An aspartate on a surface loop, next to a glycine, marks this largely acidic site on a cytidine deaminase from Halobacteriales. The binder is an antibody Fv. Structures and outcomes alike come from computation, with no laboratory measurement behind them.

Target sequence: MDDADLLAAAREATANAHVPYSEYQVGAALETADGTVFTGCNIENANYSNSLHAEEVAIAEAVKNGHDEFAQVAVTSSERDGVLPCGMCRQTFTEFCDDDFRVLCDEDDDPAEYRLGDLLPDAITAETLGR

Starting design: VH: EVQLQESGPSLVKPSQTLSLTCSVTGDSEGRSRRSWIRKFPGNKLEYMGYINPGGRQHYHPSLKSRISITRDTSKNQHYLQLSSVTTEDTATYYCANRNLSYWGEGTLVTVSA VL: DIVLTQSPATLSVTPGDSVSLSCRASQSVYLNLHWYQQKSHESPRLLIKYASTLESGIPSRFSGSGSGTDFTLSINSVETEDFGMYFCQQSYSISRTFGGGTKLEIK

Numbering runs sequentially along each chain. Binder residues carry VH or VL, and all others belong to the target.

At the start, that aspartate, Asp34, forms salt bridges with VH Arg33 and VL Arg96. VH also reaches Asp68 and Glu69, while VL covers the strand from Gly35 to Thr39 and the region around Asn65. Each step modifies the baseline, the best design so far.

What happens when VL Ser91 goes to Thr in CDR-L3? Computed binding goes down sharply, and serine stays. In the baseline, its side chain hydrogen-bonds to Thr36 and its backbone to Thr36 and His67. With threonine, the antibody cannot be placed reliably on the target. Since the hydroxyl survives, crowding by the added methyl is a plausible cause.

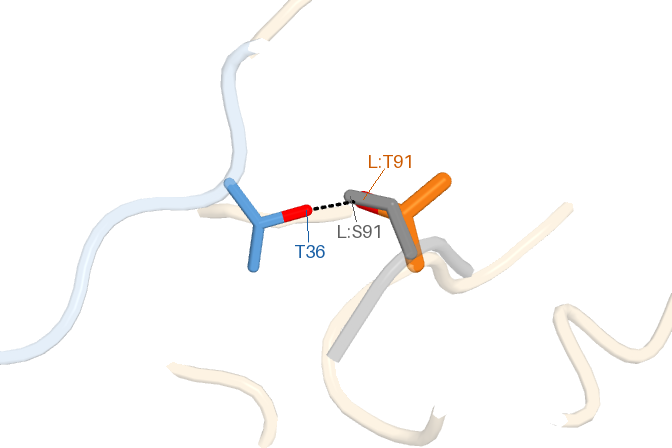
VL Ser91 to Thr is shown beside Thr36, with the old side chain gray, the new one orange and the target blue. Here and below, any dashes link polar atoms that lie close in one sampled model; a bond that most other predictions lack is treated as absent in the text.

How does VH Asn99 to Tyr, in CDR-H3, fare? The mutation is computed to be favorable and joins the baseline. Asparagine only grazes Asp34, whereas tyrosine rests against both Asp34 and Gly35. Glycine leaves its backbone accessible, which may suit a flat ring. VH Arg56 also gains a salt bridge to Glu69.

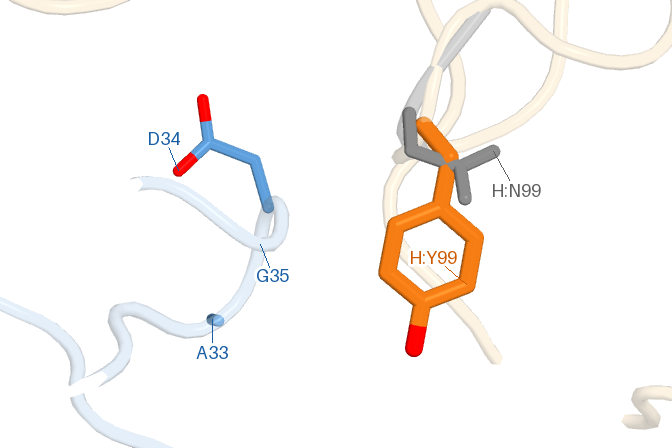
VH Asn99 to Tyr appears with Ala33, Asp34 and Gly35.

What follows from taking VH Tyr99 to Trp? The predicted effect is negative, so tyrosine remains. Both rings lie against Asp34 and Gly35, and the contacts do not explain the difference.

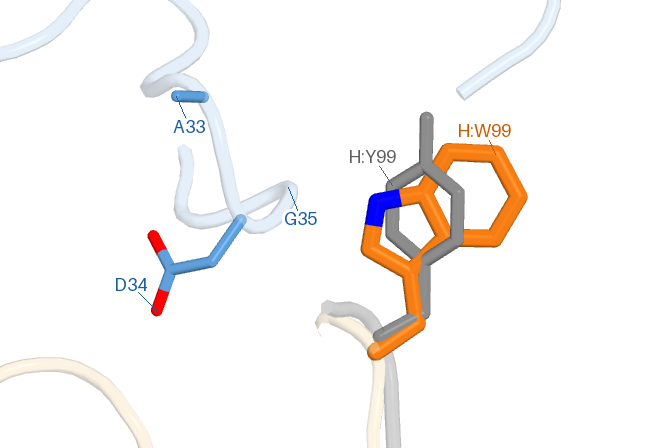
VH Tyr99 to Trp is drawn near Ala33, Asp34 and Gly35.

What comes of pairing VH Arg33 to Lys in CDR-H1 with VH Arg98 to Leu in CDR-H3? Computed binding goes down, and neither is kept. Lysine preserves the salt bridges to Asp34 and Glu69, and leucine packs against Ala33 and Asp34, which VH Arg98 only brushes. However, VH Arg56 loses its bridge to Glu69. That loss may contribute, but it cannot be assigned to either mutation.

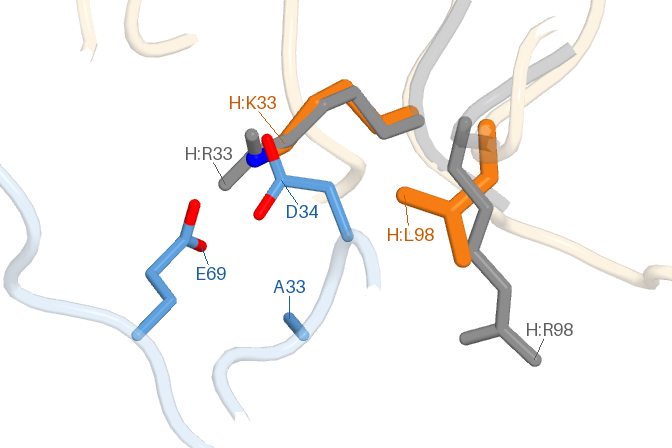
VH Arg33 to Lys and VH Arg98 to Leu appear with Ala33, Asp34 and Glu69.

What does VH Tyr99 to Leu do in CDR-H3? It is computed to be strongly unfavorable, and the baseline stands. Leucine scarcely reaches Asp34 and Gly35, and a new hydrogen bond from VH Arg98 to the Ala33 backbone does not compensate. A branched aliphatic group apparently covers this loop less well than the tyrosine ring.

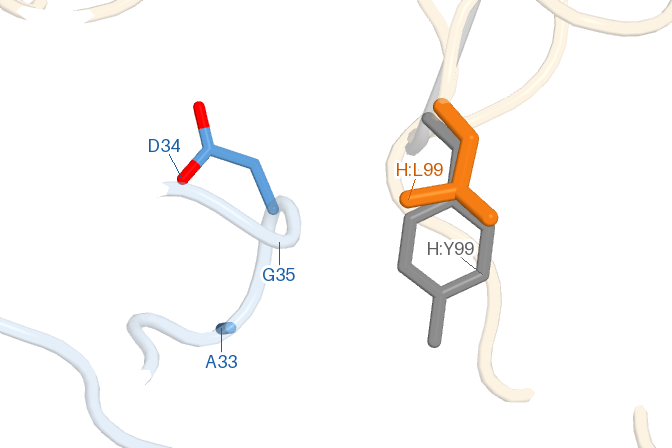
VH Tyr99 to Leu is shown with Ala33, Asp34 and Gly35.

How does the design respond to VL Tyr30 to Lys in CDR-L1 plus VL Tyr92 to Met in CDR-L3? Computed binding falls steeply, so both tyrosines stay. VL Tyr30 ordinarily lies on Val37 and Thr39, while VL Tyr92 packs against Phe38, Glu61 and Asn65 and hydrogen-bonds to the latter two. The variant yields no dependable complex. Flexible chains may replace these rings poorly, though their separate effects are unknown.

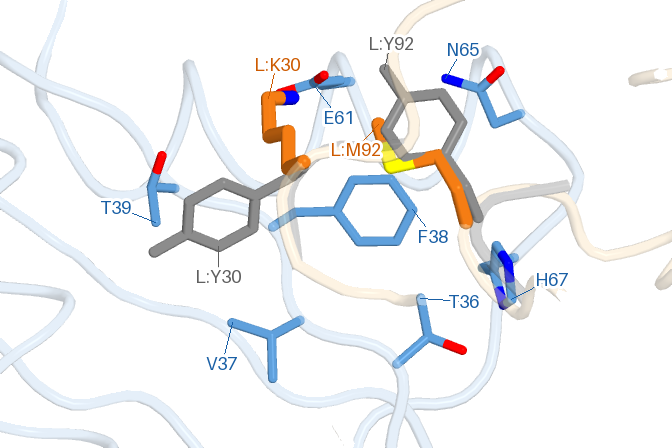
VL Tyr30 to Lys and VL Tyr92 to Met are overlaid on the baseline pose near Val37, Phe38, Thr39, Glu61 and Asn65.

What about VH Arg56 to Ser in CDR-H2 together with VH Tyr99 to Leu? The predicted effect is strongly negative, and the pair is dropped. The side chains that bridge to Asp68 and Glu69 and cover Asp34 and Gly35 are both replaced, and the binding arrangement becomes uncertain. Because leucine alone is already very costly, the serine's share is unclear.

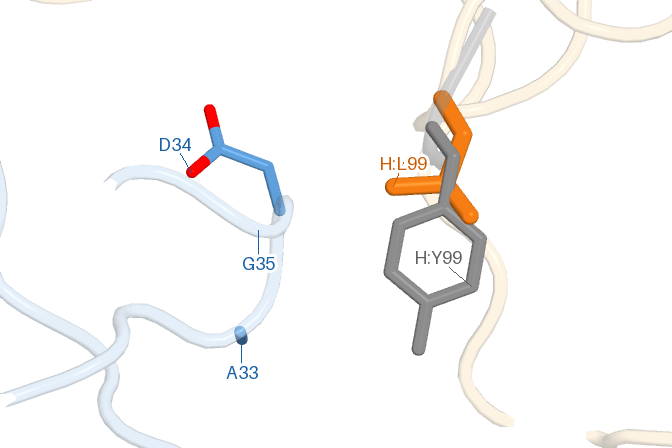
VH Tyr99 to Leu is drawn beside Ala33, Asp34 and Gly35.

Where does VL Ile94 to Asn, in CDR-L3, lead? Computed binding drops far below the baseline, which keeps isoleucine. That residue nestles against Gly66 and His67 and shares a backbone-to-backbone hydrogen bond with Asn65. No trustworthy placement emerges with asparagine. Its size is similar, which suggests that nonpolar character or exact shape matters here.

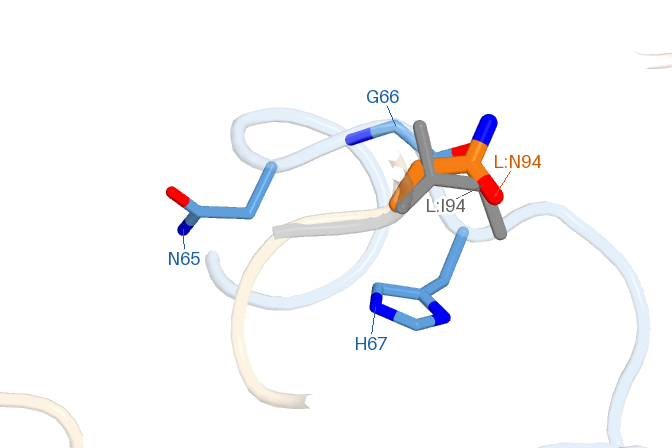
VL Ile94 to Asn is superimposed on the baseline pose beside Asn65, Gly66 and His67.

What results from VH Arg33 to Tyr in CDR-H1 with VH Asn52 to Arg in CDR-H2? The combination is computed to be highly unfavorable and is discarded. VH Arg52 forms salt bridges with Asp68 and Glu69, replacing asparagine's hydrogen bond to Glu69. But VH Tyr33 gives up the bridges to Asp34 and Glu69, and VH Arg56 loses its own to Glu69. The placement of positive charge seems to matter beyond its total.

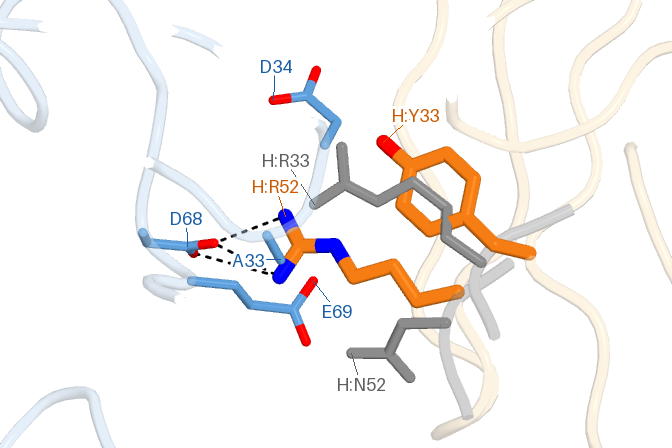
VH Arg33 to Tyr and VH Asn52 to Arg appear with Asp34, Asp68 and Glu69.

How does VH Arg98 to Tyr, in CDR-H3, turn out? The predicted effect is large and negative, so arginine stays. Although it makes only glancing contact with Ala33 and Asp34, the tyrosine variant has no reliable docked structure. Those contacts explain little; arginine may support the loop's shape or complement the site's negative charge.

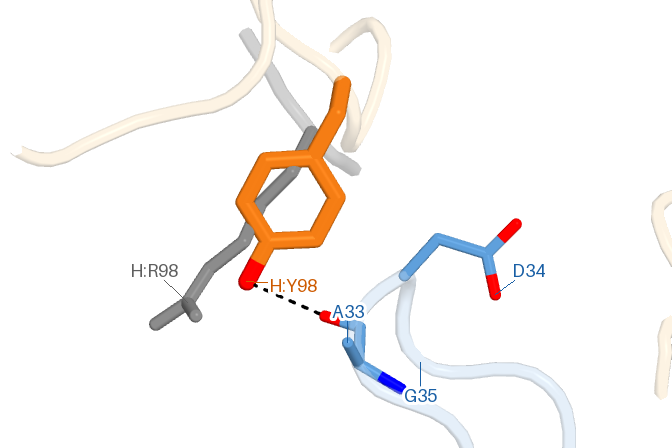
VH Arg98 to Tyr is shown near Ala33, Asp34 and Gly35.

What is the effect of VL Ser91 to Ala in CDR-L3? Computed binding is essentially unchanged, and the baseline retains serine. Alanine keeps the backbone hydrogen bonds to Thr36 and His67, while the side-chain bond to Thr36 disappears, as does the bond from VL Tyr92 to Asn65. Alongside the threonine result, this suggests that small size matters more than the hydroxyl.

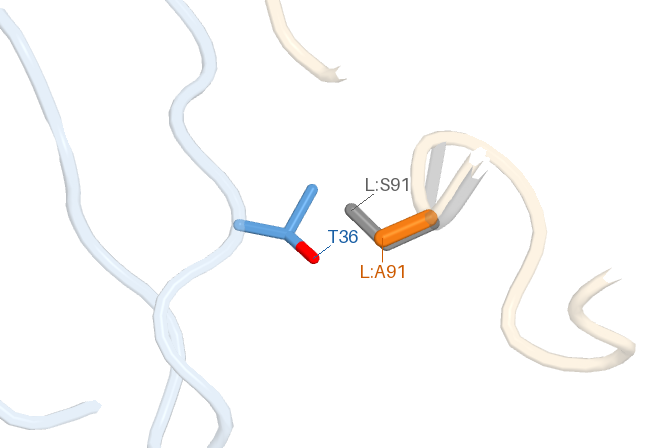
VL Ser91 to Ala is drawn next to Thr36.

How do VL Tyr92 to Asp and VL Ile94 to Leu fare together in CDR-L3? They are computed to be very unfavorable, and neither carries forward. The original residues span Phe38, Glu61 and Asn65 through His67, but the variant's contacts cannot be established. Aspartate might repel Glu61 and leucine might fit differently, possibilities this step cannot separate.

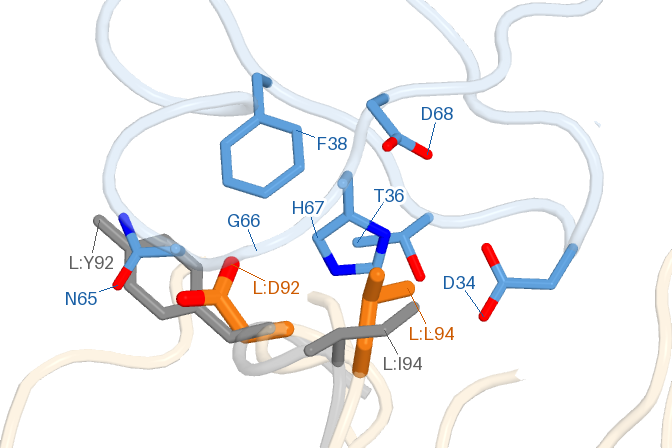
VL Tyr92 to Asp and VL Ile94 to Leu are laid over the baseline pose near Phe38, Asn65, Gly66 and His67.

What if the mutation is VL Tyr92 to Ile alone? Computed binding goes down, leaving tyrosine in place. Isoleucine keeps the Phe38 packing and the backbone hydrogen bond to His67 but loses Glu61 and Asn65. The bonds from the VL Ser91 backbone to His67 and from VL Arg96 to the Asp34 backbone also vanish. Tyrosine's reach and polar tip probably supply what nonpolar packing alone cannot.

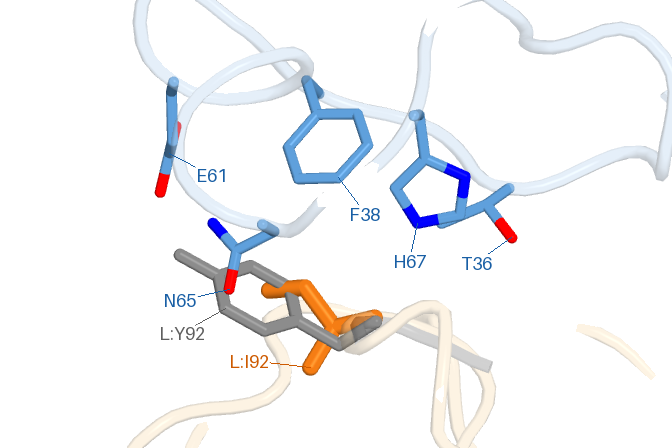
VL Tyr92 to Ile appears with Phe38, Glu61, Asn65 and His67.

What happens with VL Ser93 to Gln and VL Arg96 to Lys, both in CDR-L3? The predicted effect is positive, and both enter the baseline. Glutamine, like serine, only skims Asn65 and His67. Lysine keeps the Asp34 salt bridge and packs against that residue, giving up arginine's hydrogen bond to its backbone. A closer fit there is plausible, but the gain belongs to the pair.

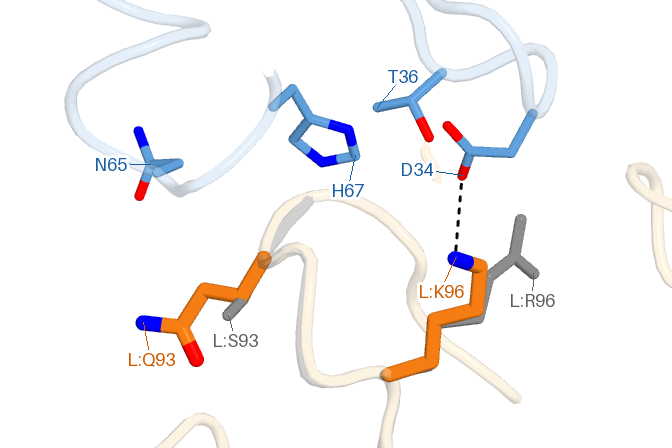
VL Ser93 to Gln and VL Arg96 to Lys are shown with Asp34, Asn65 and His67.

The best design overall combines VH Asn99 to Tyr, VL Ser93 to Gln and VL Arg96 to Lys. Its predicted binding improves on the start, and its interface is modelled with confidence.

Final design: VH: EVQLQESGPSLVKPSQTLSLTCSVTGDSEGRSRRSWIRKFPGNKLEYMGYINPGGRQHYHPSLKSRISITRDTSKNQHYLQLSSVTTEDTATYYCANRYLSYWGEGTLVTVSA VL: DIVLTQSPATLSVTPGDSVSLSCRASQSVYLNLHWYQQKSHESPRLLIKYASTLESGIPSRFSGSGSGTDFTLSINSVETEDFGMYFCQQSYQISKTFGGGTKLEIK

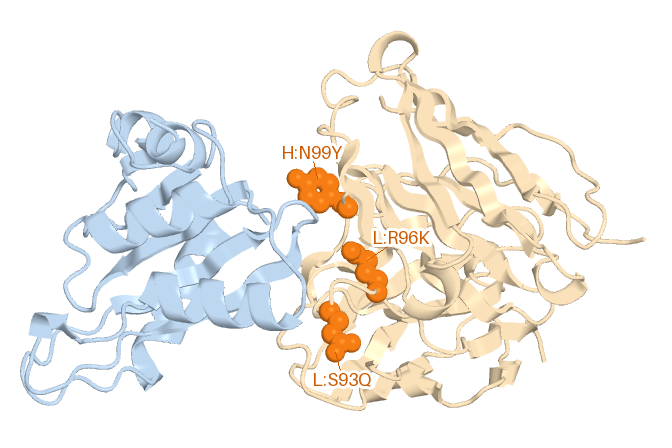
The final complex shows the target in pale blue and the binder in pale orange, with side chains that differ from the start as orange spheres.

For this target, the predictions favor well-placed positive charges facing the acidic loops: VH Arg33 and VL Lys96 at Asp34, the lysine accompanied by VL Gln93, and VH Arg56 at Asp68 and Glu69. They favor tyrosine at VH 99 over Asp34 and Gly35, and at VL 92, where it combines packing with hydrogen bonds. VL 91 does best with a small side chain, and VL 94 with isoleucine among those tried. VH Asn52, VL Tyr30, VL Asn32 and VL Tyr50 complete the modelled interface, though none is tested alone.

The predictions argue against threonine at VL 91, asparagine at VL 94, tryptophan or leucine at VH 99, and removing the ring at VL 92. They also discourage shifting the positive charge from VH 33 to VH 52, or replacing VH Arg98 with tyrosine, however light its contact appears.